# Tuning a minibinder against a putative nitroreductase

The target was a putative NAD(P)H nitroreductase from Bacillaceae: MQLEQLIKDRRSITNYDTSKEISYKEIQELLDIAVWVPNHKMTQPWRFILIDGETKQKLGEINAKQGAKGAATAEEKEKKAEALKKKITDVPLWIAVVLEENTQMKFREEDYASASMLIQNFSLLAWEKGIGTIWKTNTLLENTDARELLQIRPGERNIGLLQVGFIGKQPKVKPRVPASERTTVLN

The starting design was an 86-residue minibinder: GPEDLPEDLYDFLLTLDIDDFEPDELDDLLEEHPDADLDAYFEELLSRPGFNLAEMGYQEYENFVVLADPETGQAYVVPIEAYYAQ

Structure prediction before any mutation:
């Protein structure tokens, strides 16, 4: 697949084909390629946590506990808790992208930018293999019980939980405003 | 009521949070359930004691409005025409 077409075709995916099992080894191989990003001062502050099995079930329980408080009735609270757990456990694989926070605050934005390029590289590599991803940045990232479960240490920042699975249904293409409409040449 | 909505759509709406909202996911669910009666769902929300439309945050999309309770963060999706009929 040519690079241009890959960039245009890739979509964030939340609907997965669960008839095929995700290989942790294949994911690690894709991440080994994805880390080739510009990185000021070569800090390479990232590490990855693959979340599946019993840990994924426990993460689902934490998500349910955190989110159930907003329900309007006791009956809805119970249904909401169940649905919140399934939002985690129905995902084939989660990847936490964790950064060791730079001791110099002024470089933390640069580290985040490098990690964001990494996540995009991974999404493209995965897409080429028929694997869809979506980058989630919700309140679960900061949940103390979730951080403990995932062995995230003080001084580390979880910058995203990636949902990962073989592509089931693709969303419709949404066009982009051409960059030419927002370009000024100063010569 | 909730039993009038397909289970996957109702689960999505029930767990909706403005900070964890994916418009493409909602679009896909609505396409899978073209006969889902969101107007009836919205009327049920309006009938709840304490549901105050005027105090909700909101964000407009092409075909629906997302409402957000500022105290709990719970979000709701309503058809855009039904929202402006209020």
């Amino acid at each position: 697949m040519q690079l241009e077409q890959l960039i245009k075709d890739r979509r964030s995916i939340t609907n997965y084909d669960t008839s095929k099992e995700i290989s942790y080894k294949e994911i690690q191989e894709l991440l080994d390629i994805a880390v080739w990003v510009p990185n000021h001062k070569m800090t390479q502050p990232w590490r990855f946590i693959l979340i599946d099995g019993e840990t994924k079930q426990k993460l689902g329980e934490i998500n349910a506990k955190q989110g159930a408080k907003g329900a309007a009735t006791a009956e809805e609270k119970e249904k909401k808790a169940e649905a919140l757990k399934k939002k985690i456990t129905d995902v084939p694989l989660w990847i936490a992208v964790v950064l060791e926070e730079n001791t110099q605050m002024k470089f933390r934005e640069e580290d985040y930018a490098s990690a964001s390029m990494l996540i995009q590289n991974f999404s493209l590599l995965a897409w080429e293999k028929g694997i869809g991803t979506i980058w989630k940045t919700n309140t679960l990232l900061e949940n103390t019980d979730a951080r403990e479960l995932l062995q995230i240490r003080p001084g580390e920042r979880n910058i995203g939980l990636l949902q990962v699975g073989f592509i089931g249904k693709q969303p419709k293409v949404k066009p982009r405003v051409p960059a030419s409409e927002r370009t000024t040449v100063l010569n | 009521g909730p039993e009038d909505l397909p289970e996957d759509l109702y689960d999505f709406l029930l767990t909706l949070d403005i900070d964890d909202f994916e418009p493409d996911e909602l679009d896909d669910l609505l396409e899978e359930h073209p006969d889902a009666d969101l107007d009836a769902y919205f009327e049920e929300l309006l009938s709840r004691p304490g549901f105050n439309l005027a105090e909700m945050g909101y964000q407009e999309y092409e075909n629906f409005v997302v409402l957000a309770d500022p105290e709990t963060g719970q979000a709701y999706v309503v058809p855009i025409e039904a929202y402006y009929a209020q």

The site was rich in lysine. A target helix presented Glu76, Lys79, Lys80, Ala83, Leu84 and Lys87 to the binder's first helix. Elsewhere, target Lys136, Lys169 and Lys174 met acidic side chains from the binder's second helix and the loop before it.

All structures and binding effects described here were computed, and only experiments could confirm them. Each variant was built on the current lead, meaning the best design so far, and compared with it.

## 1. D11P/D20A

The predicted verdict on D11P/D20A was that it destabilized binding. Binder Asp11 had rested against target Ala83, while Asp20 had formed salt bridges with target Lys87 and Lys136 and a hydrogen bond with Asn138. The variant could not be placed reliably on the target, so its contacts were unknown. Proline may have disturbed the first helix, and alanine lacks the carboxylate for those polar interactions, so either could have been responsible. The starting design remained the lead.

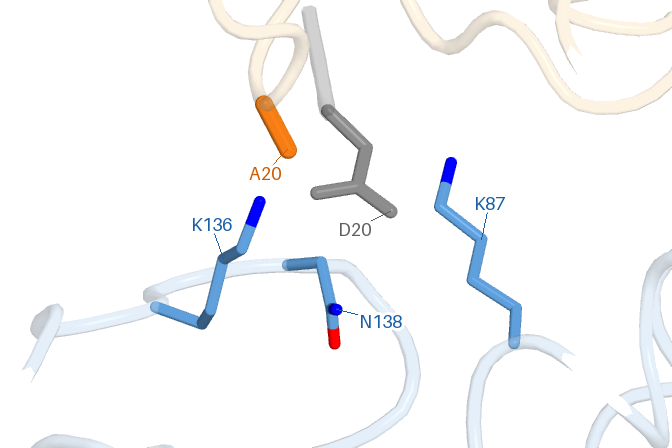
D20A is shown with the old side chain in gray, the new one in orange, and target Lys87, Lys136 and Asn138 in blue. Only one of the repeated predictions is pictured each time, with dashes for its possible hydrogen bonds; only those that persist from model to model count as bonds in the text.

## 2. D28M

The D28M mutant looked like an improvement in the model. Asp28, in the binder's second helix, had only grazed target Lys169 and Pro171, whereas methionine settled against Lys169. Lysine carries a hydrocarbon stem beneath its charge, and a flexible nonpolar side chain probably covered that stem better. D28M was carried forward.

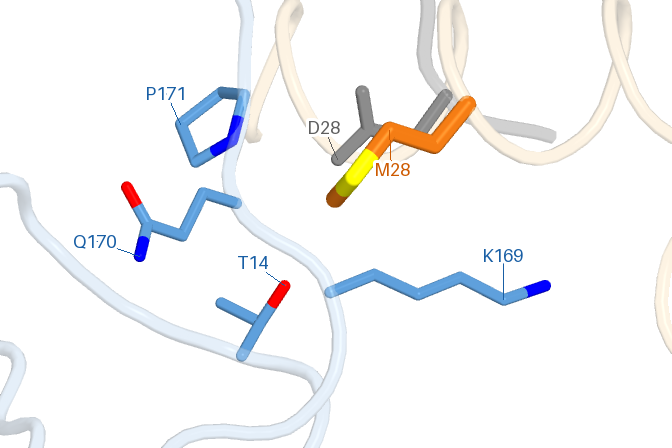
D28M is shown with target Thr14, Lys169, Gln170 and Pro171.

## 3. D11L/L67I

Compared with the current lead, D11L/L67I was predicted to preserve affinity. Binder Leu11 kept the contact with target Ala83 but gave up the salt bridge that Asp11 made to target Lys79 in this lead. Binder position 67, in a strand, had no lasting target contact with either side chain. Binder Glu7 and Asp20 lost bridges to target Lys79 and Lys87, respectively, perhaps partly offset by a new hydrogen bond from binder Thr15 to Lys87. Neither mutation was kept.

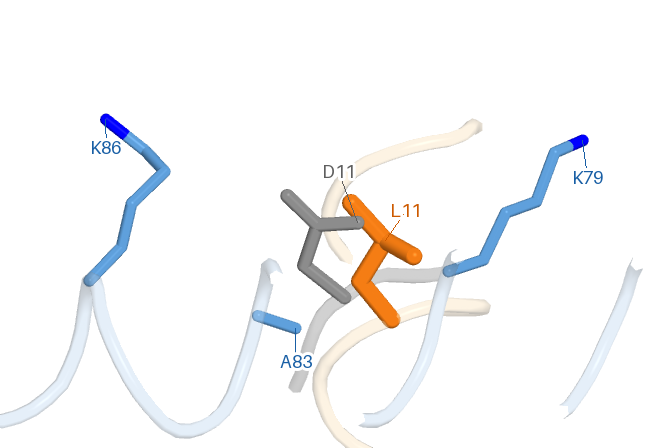
D11L is shown with target Lys79, Ala83 and Lys86.

## 4. D11E

The binder was altered by D11E, and its modelled grip stayed about as it was. The longer acid still lay against target Ala83, but paired with target Lys86 in place of Lys79. Trading one lysine for another appeared to be an even exchange, and the lead kept Asp11.

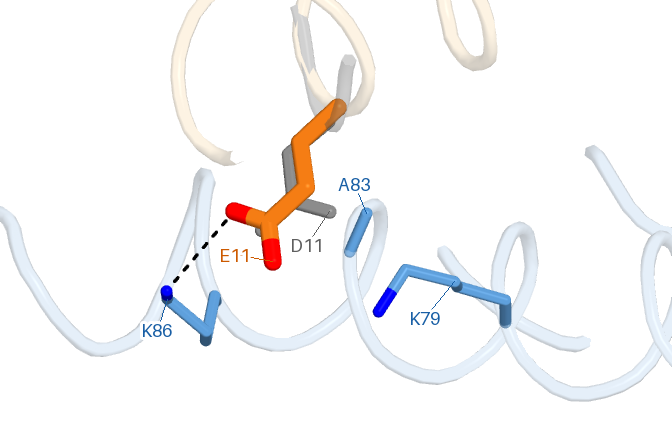
D11E is shown with target Lys79, Ala83 and Lys86.

## 5. L14Y/D19N/E32Y

For L14Y/D19N/E32Y, the computed verdict was a large destabilization of binding. Binder Leu14 had nestled among target Glu76, Lys79 and Lys80, but tyrosine retained only Lys80. Binder Tyr32 merely brushed target Lys169, where glutamate had formed a salt bridge. Binder position 19 stayed at the fringe, near target Asn138 and Thr139, and bridges to target Lys79 and Lys87 disappeared elsewhere. A poorly fitting ring at 14 and a missing charge at 32 were both plausible causes. The variant was dropped.

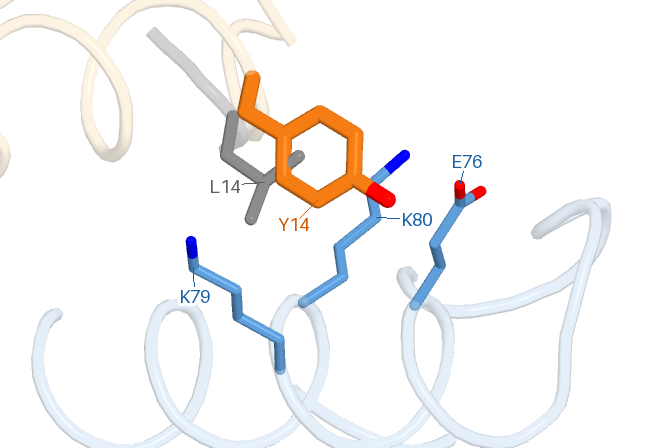
L14Y is shown with target Glu76, Lys79 and Lys80.

## 6. R48G

In the prediction, the R48G mutant looked like a wash. Arg48, in a binder loop, had touched target Ala72 and paired with target Glu76. Glycine did neither, and binder Asp20 also lost its bridge to target Lys87. The contacts did not explain why this cost so little, although exposed ion pairs often contribute only modestly because water competes for both charges. The lead was unchanged.

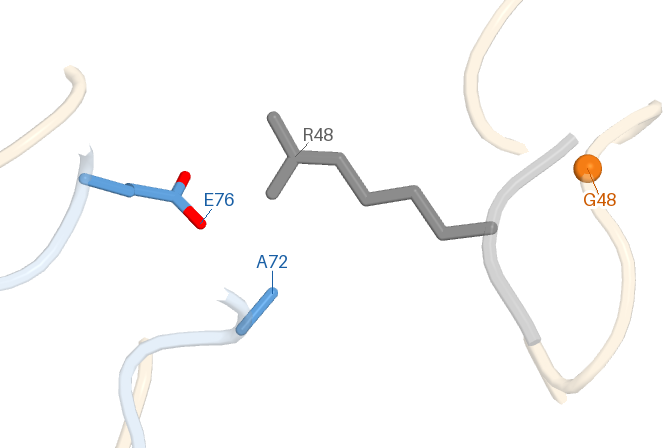
R48G is shown with target Ala72 and Glu76.

## 7. T15Y

Relative to the current lead, T15Y was predicted to reduce affinity sharply. Thr15, in the binder's first helix, had fitted against target Ala83, Leu84 and Lys87. Tyrosine lost Ala83, and binder Glu7 parted from target Lys79, although binder Met28 gained contact with target Pro171. As a single mutation, it suggested that a bulky ring suited this meeting of helices poorly. Thr15 stayed.

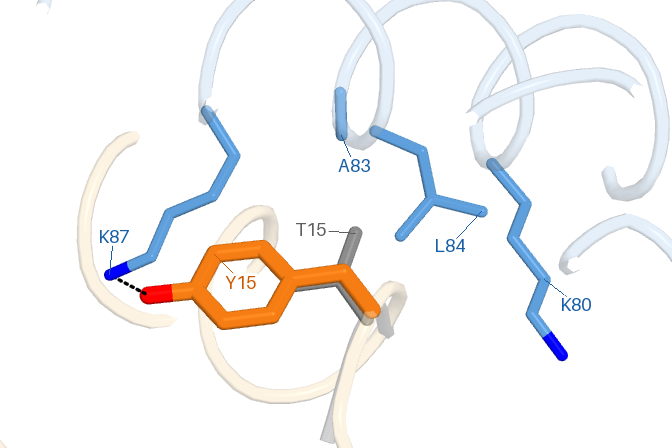
T15Y is shown with target Lys80, Ala83, Leu84 and Lys87.

## 8. L14Q/R48N

Altering the binder by L14Q/R48N loosened its predicted grip. Binder Gln14 only skimmed target Lys80, giving up leucine's broader packing, and binder Asn48 let go of target Ala72 and Glu76. Salt bridges to target Lys79 and Lys87 vanished, while binder Thr15 gained hydrogen bonds to Lys87. Since removing Arg48 had been tolerated in variant 6, the polar replacement of Leu14 was the likelier cause. Both mutations were discarded.

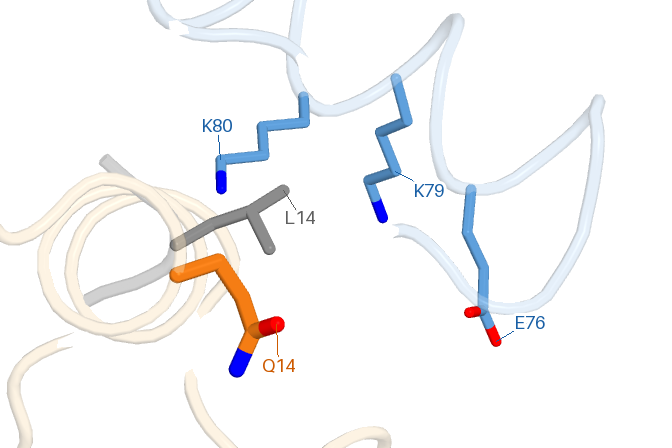
L14Q is shown with target Glu76, Lys79 and Lys80.

## 9. P2F/L45M

The computed verdict on P2F/L45M was that it stabilized binding. Binder Pro2 had made no persistent target contact, and phenylalanine only just reached target Glu76. Position 45, in the binder's third helix, stayed off the interface. Binder Met28 gained packing against target Pro171, while binder Glu7 and Asp11 lost their bridges to target Lys79. These contacts offered no clear explanation for the gain. Both mutations joined D28M in the lead.

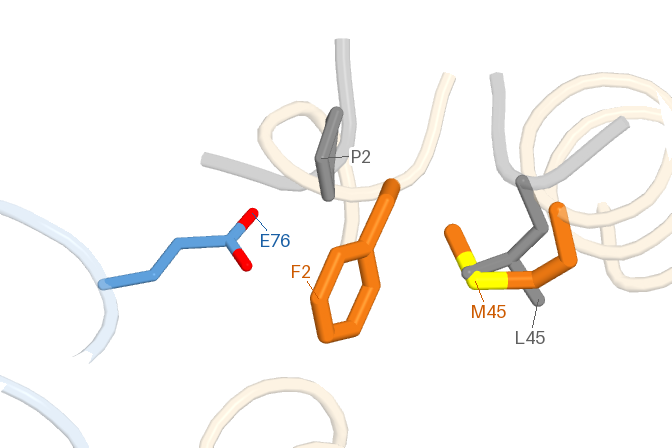
P2F/L45M is shown with target Glu76.

## 10. E3R

As modelled, the E3R mutant looked no better or worse than the current lead. Glu3, near the binder's amino terminus, had sat close to the like charge of target Glu76, whereas arginine formed a salt bridge with target Glu75. Replacing repulsion with attraction may have mattered little in a loop so near the chain's end. The mutation was not kept.

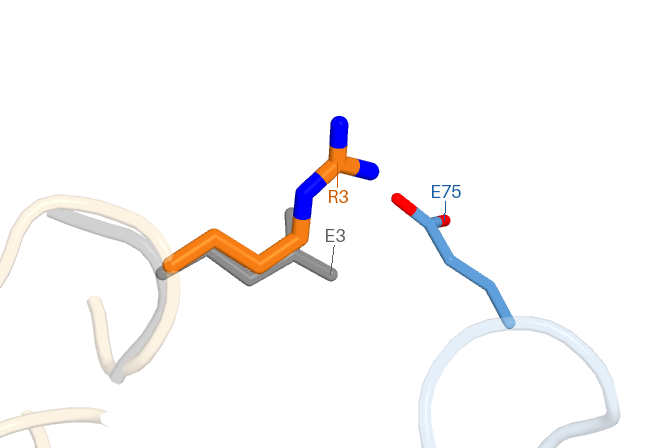
E3R is shown with target Glu75.

## 11. E32W/T72Y

Against the current lead, E32W/T72Y was predicted to reduce affinity greatly. Binder Trp32 leaned on target Lys169 but could not replace glutamate's salt bridge. Binder Thr72 had rested on target Lys69, whereas tyrosine made only glancing contact with Lys69 and Gly70. Target Lys87 also traded its bridge with binder Asp20 for hydrogen bonds with Thr15. Lost charge, added bulk or both could have been responsible, and the lead stood.

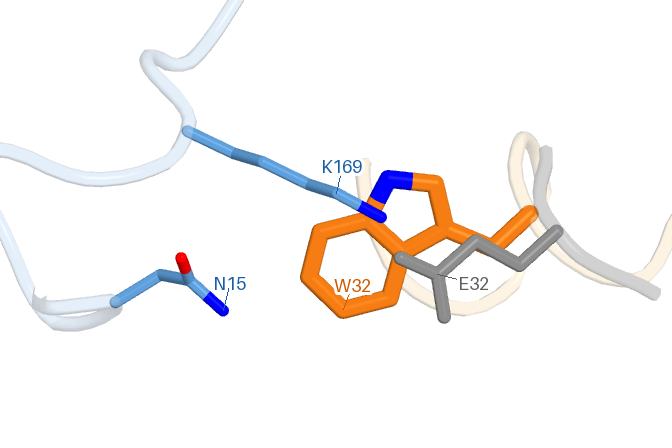
E32W is shown with target Asn15 and Lys169.

## 12. L14N/D20T

With L14N/D20T, the binder's computed grip became much looser. Binder Leu14 had lain against target Lys79 and Lys80, but asparagine scarcely reached Lys80. Binder Thr20 still touched target Asn138, yet lost the hydrogen bond to it and the bridges to target Lys87 and Lys136. Binder Arg48 also disengaged, while Thr15 gained hydrogen bonds to target Lys87. The losses of nonpolar packing and charge pairing probably added together. Neither mutation was retained.

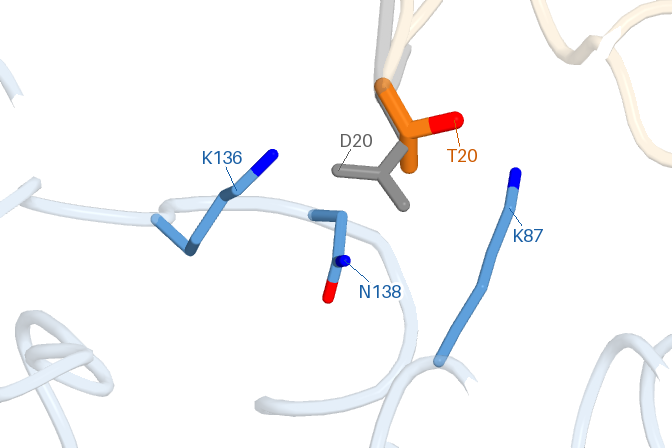
D20T is shown with target Lys87, Lys136 and Asn138.

## 13. E32D/F64Y/V78A

For E32D/F64Y/V78A, the predicted verdict was more stable binding. Binder Asp32 preserved the salt bridge with target Lys169 on a shorter side chain. Binder strand positions 64 and 78 had no sustained target contact before or after. Binder Leu14 regained target Glu76, while binder Asp20 lost its packing against target Asn138. A less flexible ion pair or a subtle adjustment of the fold might have helped, but no mutation could be credited alone. All three were carried forward.

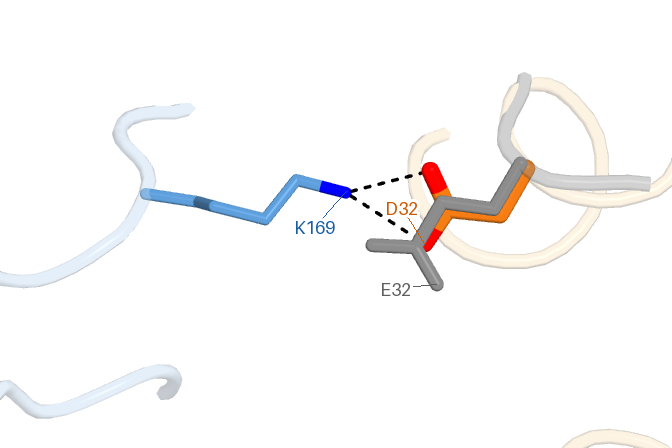
E32D is shown with target Lys169.

## 14. E22R/D32P

The E22R/D32P mutant looked like a step backward in the model. Binder Arg22 kept glutamate's contact with target Ile134, but put a positive charge beside target Lys136, formerly a salt-bridge partner. Binder Pro32 lost the bridge to target Lys169 and may have strained the second helix. Target Lys87 again shifted from binder Asp20 to Thr15. Both mutations removed an acid facing a lysine, which plausibly explained the decline. The lead was unchanged.

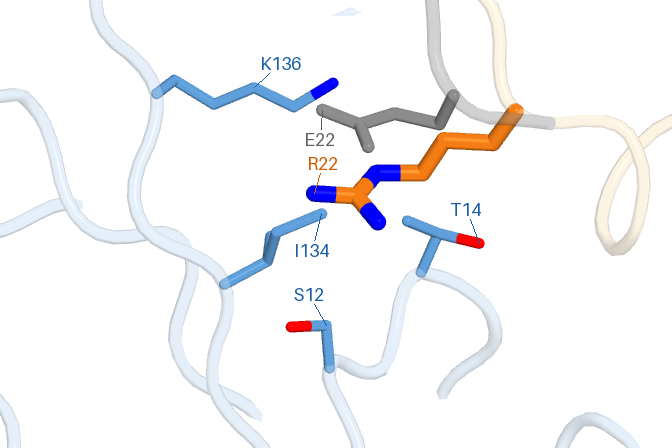
E22R is shown with target Ser12, Thr14, Ile134 and Lys136.

## 15. D11L

Compared with the current lead, D11L was expected to preserve affinity. Leucine rested on target Ala83, just as aspartate had. Elsewhere, binder Thr15 gained contact with target Lys80, and binder Glu3 approached the like charge of target Glu76. Together with variants 3 and 4, this suggested that binder position 11 did not need a charge. The mutation was not adopted.

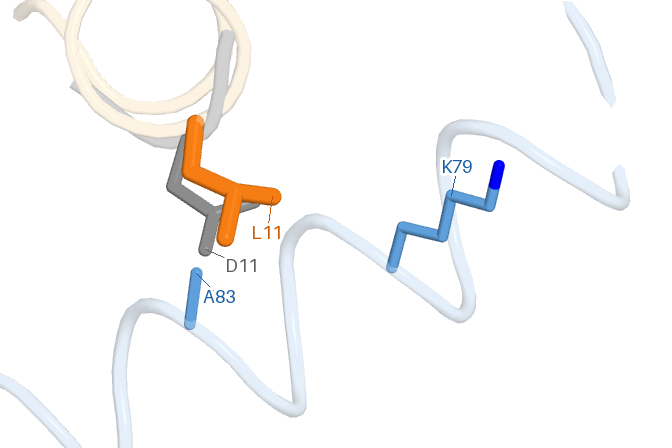
D11L is shown with target Lys79 and Ala83.

## The final design and what the target favored

Variant 13 was the best overall. It carried P2F/D28M/E32D/L45M/F64Y/V78A and was predicted to bind far better than the start, with a confidently modelled interface.

Its sequence was: GFEDLPEDLYDFLLTLDIDDFEPDELDMLLEDHPDADLDAYFEEMLSRPGFNLAEMGYQEYENYVVLADPETGQAYVAPIEAYYAQ

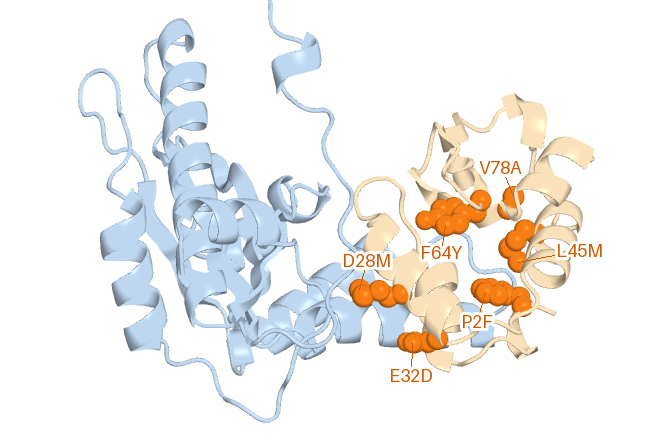
The final complex is shown with the target in pale blue, the binder in pale orange, and side chains that differ from the start as orange spheres.

Against the target helix, the predictions favored compact packing: an aliphatic leucine at binder position 14, among target Glu76, Lys79 and Lys80, and a small threonine at 15, against target Ala83 and Leu84.

Beyond that patch, they favored acids facing lysines. Binder Asp20 paired with target Lys87 and Lys136, binder Glu22 with Lys136, and binder Asp32 with Lys169, which also suited a nonpolar methionine at binder position 28. Binder Asp24 and Asp27 paired with target Lys174 but were never varied. Binder positions 3, 11 and 48 each tolerated a change of charge.

The predictions argued most directly against a bulky ring at binder position 15. On the evidence of combined mutations only, they also disfavored polar or aromatic replacements for Leu14, proline in the contacting helices, and loss of the acids at 20, 22 and 32.